Designing a nanobody against an Arthrobacter PASTA domain protein

We begin with a leucine. It sits on a helix of our target, with acidic residues nearby, and the starting nanobody gathers side chains from CDR1 and CDR3 around it. The target is a PASTA domain-containing protein from Arthrobacter, possibly just one domain of it.

Here is the target: MAAAAPTAAAIIPATAVIPANVVGMNAEALDDELSLLGFKKVIYNSDTGKTVLLLSNWTVTGIDNAGAEQAVDKAVVVHVTK

And here is the starting nanobody: EVQLVESGGGLVQPGGSLRLSCTTSTSISSINYLGWYRQAPGKQRELVASILRLLPPQYADSMKGRFTISRDNARNTVFLEMNNLTTEDTAVYYCNARFLRGNKKVDEYWGQGTQVTVSS

This is the structural model for those sequences.
């Protein structure tokens, strides 16, 4: 059986909509929202190529495929700047 | 434990309207994600609409312009207003709630569903 969902929950969605209108958000706040949407993996690309370690230090500049329905096990790509 | 109870489903003619309700057993203002999903016979469950705290409501493409998700915090209720219904909207509609816990853990709860049938 799948990880034990509460007995009142029978259906787990396989897709979610990648949010639009995310530019300017704190990257950690967007990461929380993506987790709530069900996305399993998020890749953060910085505008300088520097490693993104502490999300709260970064600001979102874009997200690939905004508004598209996407499988939750496919990576979501978020672009960030300091 | 969170309980979700859907209501407002039924039989409606094409072009008609329905308003679905989902009442929660906990304060709705504490819920991080509220969504409506549907499943037609022989099809996969699909997103209809959702509300998050920090982002605008999200709608699946086929529902845009026809369906509206909203909530009433005082009544612990989330709504789905459905307009201009077609036979392709026939499905069981499910309410979904998600909570973000302190370690990025997401707890998820579902209602039992309410049937919507669009038929002439």
């Amino acid at each position: 059986m799948a990880a034990a969902a509460p007995t009142a929950a029978a259906i787990i969605p396989a897709t979610a909509v990648i949010p639009a209108n995310v530019v300017g958000m704190n990257a950690e706040a967007l990461d929380d929202e993506l987790s709530l949407l069900g996305f399993k993996k998020v890749i953060y690309n910085s505008d300088t190529g520097k490693t993104v370690l502490l999300l709260s230090n970064w600001t979102v500049t874009g997200i690939d495929n905004a508004g598209a329905e996407q499988a939750v096990d496919k990576a979501v790509v978020v672009h960030v700047t300091k | 434990e969170v309980q979700l109870v859907e209501s407002g489903g039924g039989l409606v003619q094409p072009g008609g309207s329905l308003r679905l309700s989902c009442t929660t057993s906990t304060s709705i203002s504490s819920i991080n994600y509220l969504g409506w999903y549907r499943q037609a016979p022989g099809k996969q469950r699909e997103l209809v609409a959702s509300i998050l705290r920090l982002l605008p409501p999200q709608y699946a493409d086929s529902m845009k312009g026809r369906f509206t998700i909203s909530r009433d915090n005082a009544r612990n209720t989330v709504f789905l207003e459905m307009n201009n219904l077609t036979t392709e909207d026939t499905a069981v509609y499910y309410c979904n709630a998600r909570f973000l816990r302190g370690n990025k853990k997401v707890d998820e709860y579902w209602g039992q569903g309410t049937q919507v049938t669009v038929s002439s």

Numbering runs sequentially along each chain, not by an antibody scheme. Our leucine is the target's Leu36, on a helix with Asp32, Glu33, Ser35 and Leu37. Every structure and outcome here is computed, with the modelled interface judged in place of a measurement. All mutations are in the nanobody, and each mutant is compared with the template, the best design so far.

1. We start in CDR2 with Leu54Gly. The leucine rests against the target's Met25 and Glu33. Under this mutation, predicted binding is essentially unaffected. Glycine makes no lasting contact, the pose shifts, and the binder's Tyr33 leaves the target's Leu36. The leucine's contacts appear dispensable, but we gain nothing and keep the template.

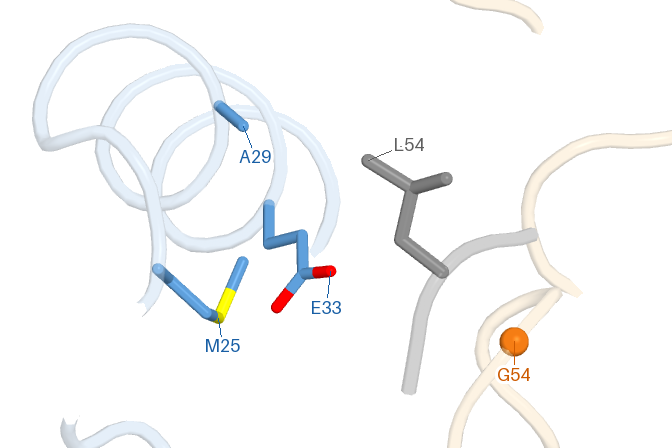
Leu54Gly near the target's Met25, Ala29 and Glu33, with the old side chain gray, the new one orange and target residues blue. The close-ups each come from a single predicted structure, whose polar contacts are dashed; only those that persist from model to model count as bonds in the text.

2. Nearby is Leu52Trp, replacing a CDR2 leucine that lies against the target's Glu33 and Leu37. Predicted affinity turns out much lower. Tryptophan keeps Leu37 but trades Glu33 for Pro19. The nanobody shifts, pulling its Tyr33 off Leu36 and its Leu54 off Met25. The large ring probably cannot fit where leucine does.

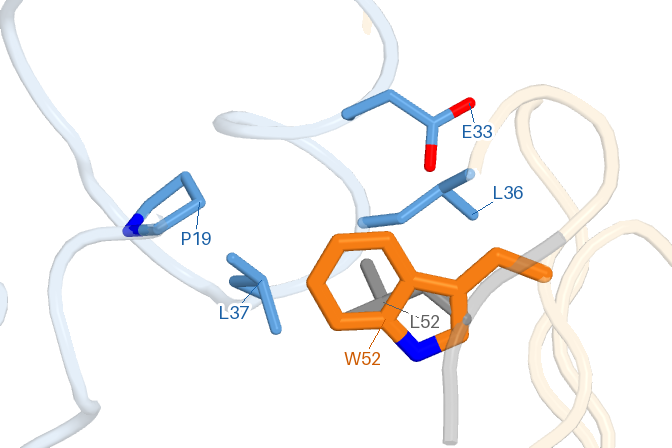
Leu52Trp with the target's Pro19, Glu33, Leu36 and Leu37.

3. Now a change is made to CDR1: Tyr33Asp, where the tyrosine covers the target's Leu36 and Leu37. The predicted outcome is a steep decline. The model cannot place this mutant reliably, so we have no new contacts to read. Presumably a short, charged side chain is a poor cover for leucines, particularly on an acidic helix.

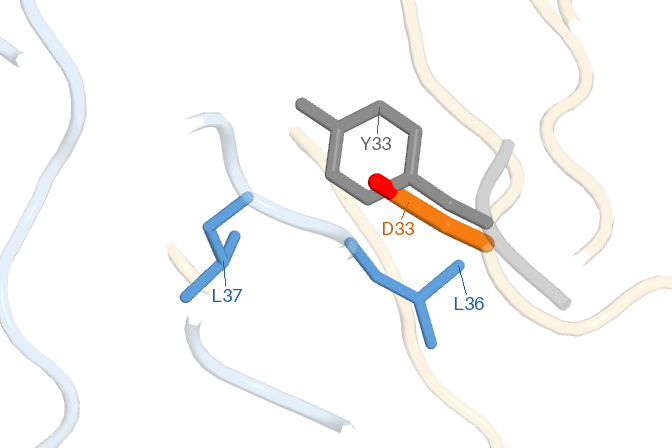
Tyr33Asp with the target's Leu36 and Leu37.

4. In CDR3 we try Leu100Val, at a residue touching the target's Asp32 and Leu36. Introducing it is expected to lower binding sharply. Valine still meets Leu36 but loses Asp32, and the pose moves. Both side chains are hydrophobic, so the likely issue is reach: valine is shorter and branches closer to the backbone.

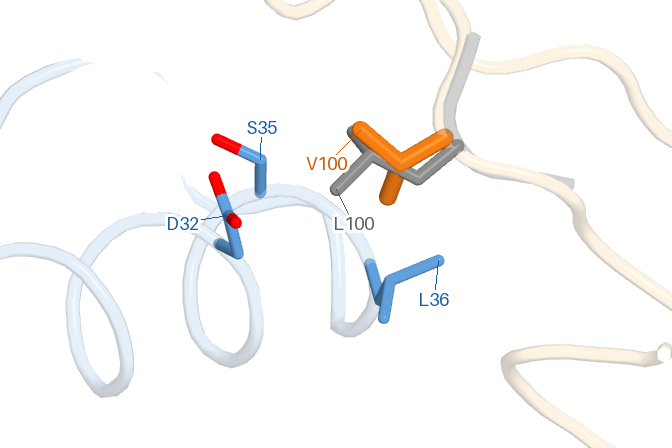
Leu100Val with the target's Asp32, Ser35 and Leu36.

5. Further along CDR3 comes Val106Leu. This valine sits against the target's Ser35 and Leu36. Swapped into the template, the mutation hardly alters predicted binding. Leucine holds Leu36 and lets go of Ser35, suggesting some latitude in hydrophobic shape here. We keep valine.

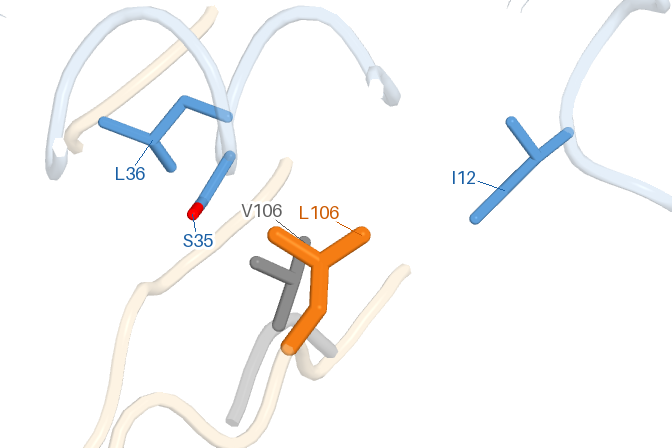
Val106Leu with the target's Ile12, Ser35 and Leu36.

6. Next is Asn32Met in CDR1, where asparagine leans on the target's Leu36. Under this mutation, modelled binding stays about level. Methionine touches the same leucine, and its greasier side chain apparently adds little. The template stands.

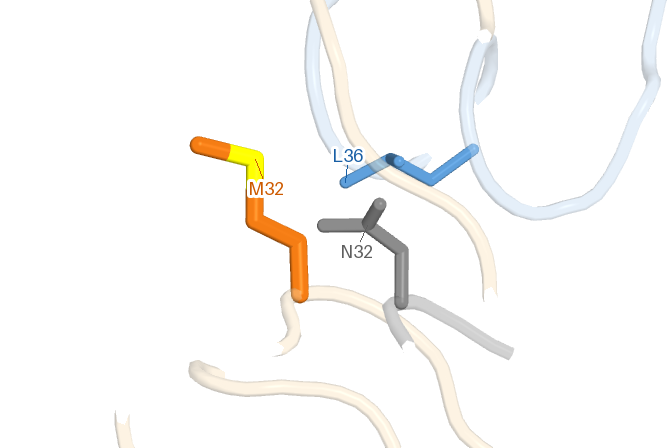
Asn32Met beside the target's Leu36.

7. Back in CDR2, Pro56Thr replaces a proline that only grazes the target's Asn21. Predicted affinity turns out higher, and this mutant becomes the template. Threonine has no consistent partner on the target, so direct contacts do not explain the gain. Removing proline's ring may let the loop settle more comfortably.

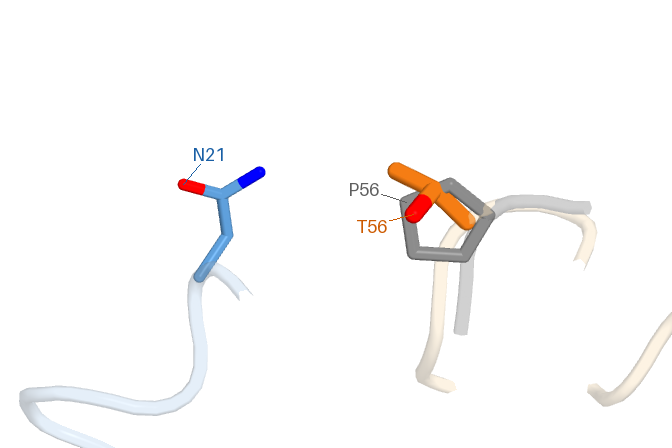
Pro56Thr near the target's Asn21.

8. We change its CDR2 neighbor: Pro57Ile, at a proline with no regular target contact. The predicted outcome is a decline. Isoleucine finds no partner either, while the binder's Tyr33 and Leu52 lose the target's Leu36, and its Leu54 loses Met25. This proline may hold the loop in a shape that serves other residues, so it stays.

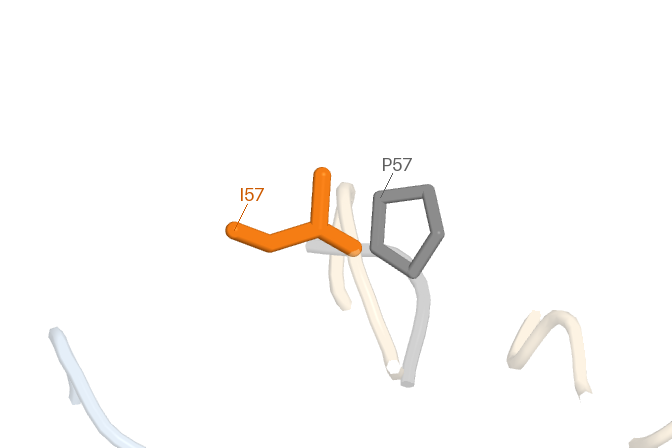
Pro57Ile, with no target residue close enough to draw.

9. Ile28Leu alters a CDR1 residue that does not engage the target. Introducing it is expected to leave binding roughly intact. Leucine stays out of the interface too, as we might expect for so similar a side chain. The template is unchanged.

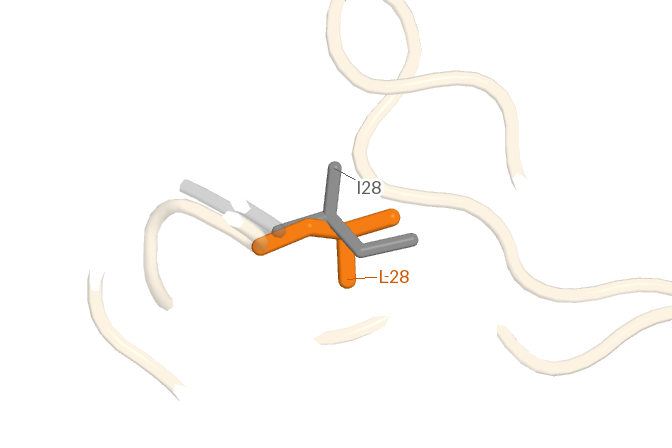
Ile28Leu, with no target residue within drawing range.

10. Now we combine Ile28Leu + Gly102Arg + Val106Ile. Ile28 in CDR1 and Gly102 in CDR3 have no steady partners, while Val106 touches the target's Ser35 and Leu36. Swapped in together, they boost predicted binding, giving us a new template. Ile106 keeps both contacts, and Leu28 and Arg102 make none that persist. The binder's Arg98 loses its hydrogen bond to the Leu37 backbone, and its Lys104 loses a salt bridge to Asp31. Isoleucine may fill its space better, or arginine may suit the acidic surroundings. Ile28Leu alone was neutral, but we cannot assign the credit.

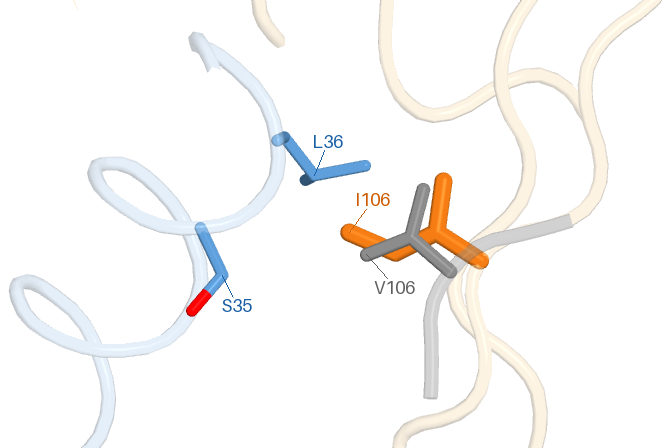
Val106Ile with the target's Ser35 and Leu36.

11. Consider Asn32Tyr + Leu52Ile + Arg98Leu. All the original residues touch the target's Leu36. Leu52 also meets Glu33 and Leu37, and Arg98, in CDR3, hydrogen-bonds to the Leu36 backbone. Under this combination, predicted binding is far worse, and no trustworthy pose emerges. Leucine's side chain cannot supply arginine's hydrogen bond, but tyrosine's bulk or isoleucine's branching could also be responsible.

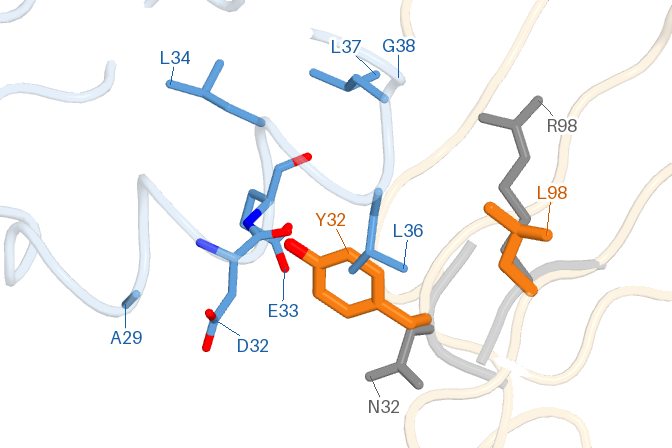
Arg98Leu and Asn32Tyr laid onto the template's pose, with target residues including Asp32, Glu33, Leu36 and Leu37.

12. We revisit Pro57Ile on the current template, where the proline still lacks a target partner. Predicted affinity turns out much lower. Isoleucine again makes no steady contact, and the pose shifts. In the binder's framework, Gln44 leaves the target's Ile11 and Ile12, while Tyr37 picks up Pro13. Arg98 regains the Leu37 backbone, and Leu54 loses Met25. A decline on both templates strengthens the case that this proline shapes the loop.

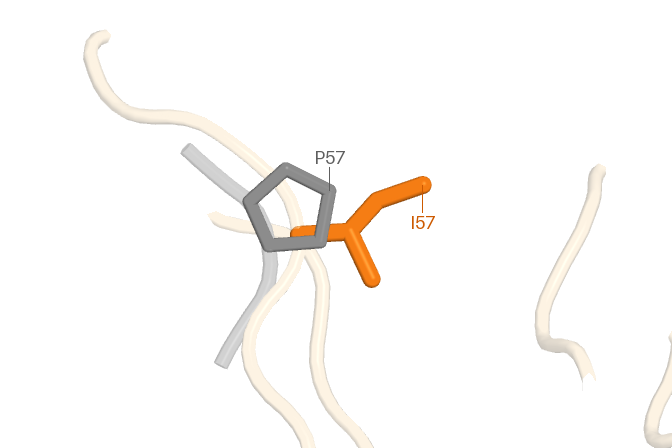
Pro57Ile in the current template, with no target residue near enough to show.

13. Another change is made to CDR2: Tyr59Lys, where tyrosine just brushes Val17 on a target strand. The predicted outcome is a large decline. Lysine brushes Val17 too. Elsewhere we see the previous mutant's exchanges: the binder's Gln44 and Leu54 lose those same contacts, and Tyr37 and Arg98 gain theirs. The local contact explains little, so perhaps the ring supports the nanobody's own structure.

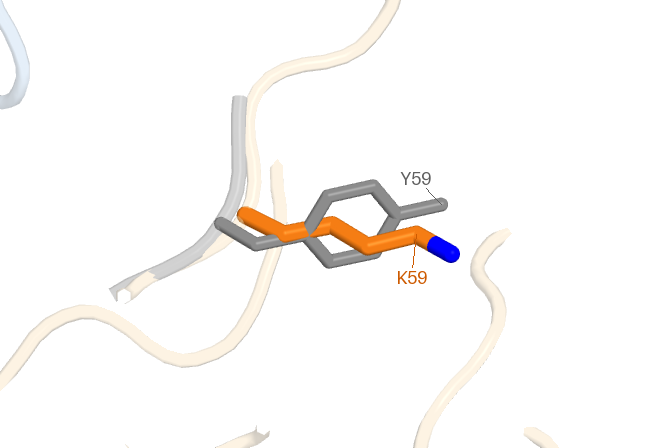
Tyr59Lys, with no target residue close enough to draw.

14. Then comes Arg53Asn, at a CDR2 arginine in only glancing contact with the target's Glu33. Introducing it is expected to raise binding, and we adopt it as the template. Asparagine has no stable target contact. The pose shifts, and the binder's Arg98 recovers its hydrogen bond to the Leu37 backbone. Leu54 gives up Met25 and Glu33, including a backbone hydrogen bond to the latter. The overall seating may be better, though the recovered bond cannot be the whole explanation, since the previous two mutants had it too.

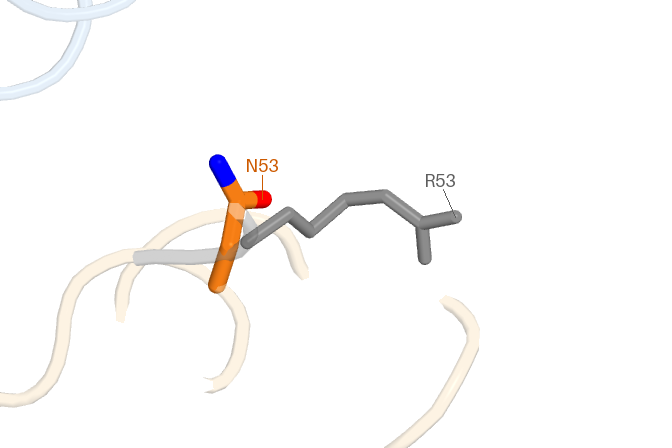
Arg53Asn, with no target residue within drawing range.

15. We return to CDR1 for Tyr33Trp. Here the tyrosine rests on the target's Leu37. Swapped into the template, tryptophan severely impairs predicted binding. It contacts Leu36 instead, and the nanobody moves. The binder's Leu52 loses Leu37, its Asp61 loses a backbone hydrogen bond to Glu69, and its Tyr94 picks up Pro6. Alongside the aspartate result, this suggests that both size and chemistry matter here.

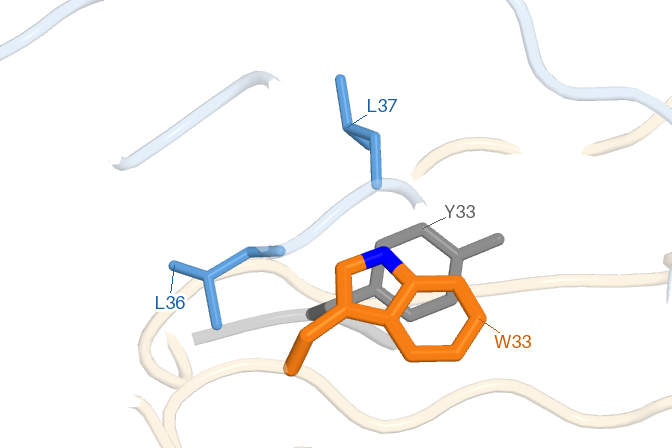
Tyr33Trp with the target's Leu36 and Leu37.

16. Gln58Arg changes a CDR2 glutamine lying against the target's Val17. Under this mutation, modelled binding is much worse. Arginine keeps that contact, but the pose shifts. A longer, charged side chain may sit badly on this nonpolar stretch, although the contacts alone do not settle it.

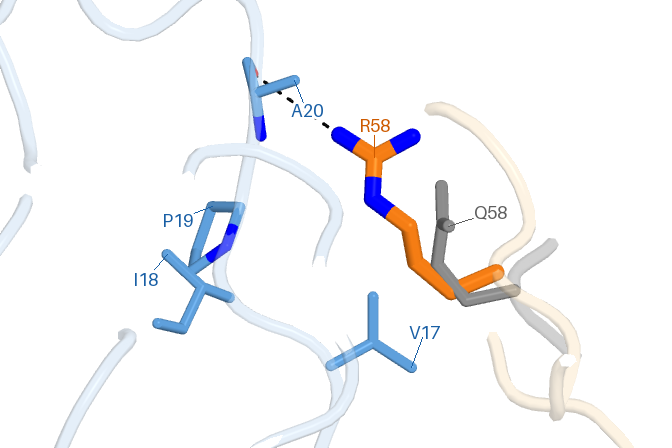
Gln58Arg with the target's Val17, Ile18, Pro19 and Ala20.

17. Now take Asn32Met + Gln58Leu + Leu100Gly. Asn32 touches the target's Leu36, Gln58 its Val17, and Leu100 its Asp32 and Leu36. Predicted affinity turns out far lower. Met32 keeps Leu36 and Leu58 reaches both Val17 and Leu37, but Gly100 scarcely meets Leu36. In the shifted pose, the binder's Lys104 trades Glu28 for Asp31, its Ile106 loses Ser35, and its Lys64 hydrogen-bonds to the Gly67 backbone. Losing Leu100 is the natural suspect, given the valine result and the earlier neutrality of Asn32Met, but Gln58Leu is never tested alone.

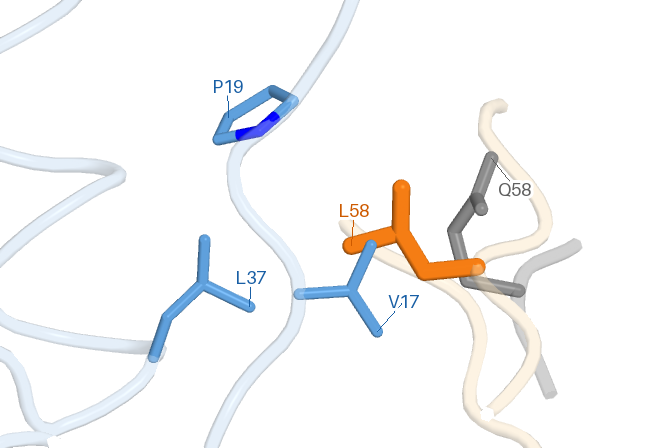
Gln58Leu with the target's Val17, Pro19 and Leu37.

Our best design is therefore mutant 14, carrying Ile28Leu + Arg53Asn + Pro56Thr + Gly102Arg + Val106Ile. Its interface is modelled with confidence, and its predicted binding is far better than at the start.

Here is its sequence: EVQLVESGGGLVQPGGSLRLSCTTSTSLSSINYLGWYRQAPGKQRELVASILNLLTPQYADSMKGRFTISRDNARNTVFLEMNNLTTEDTAVYYCNARFLRRNKKIDEYWGQGTQVTVSS

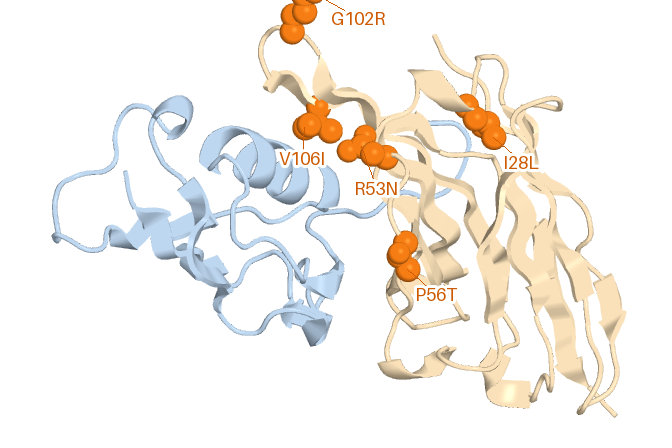
The final complex, with the target pale blue, the nanobody pale orange and side chains that differ from the start shown as orange spheres.

So what does this target want? The predictions favor a close-fitting cover over its Leu36 and Leu37. On the binder, that means tyrosine at 33, leucines at 52 and 100, and a branched hydrophobic residue at 106, here isoleucine. Position 32 accepts asparagine or methionine. Around this core, the favored design has Arg98 hydrogen-bonding to the backbone of both target leucines, and Lys104 forming salt bridges with Glu28 and Asp32. Further out, the binder's Gln58 rests on Val17, Gln44 hydrogen-bonds to the Ile12 backbone, and Asp61 makes a backbone hydrogen bond to Glu69, despite their like charges.

The predictions disfavor tryptophan at binder positions 33 and 52, aspartate at 33, a shorter side chain at 100 and arginine at 58. They also reward attention to CDR2 residues that hardly meet the target: keep Pro57 and Tyr59, and prefer asparagine at 53 and threonine at 56, probably for how they position the residues that do.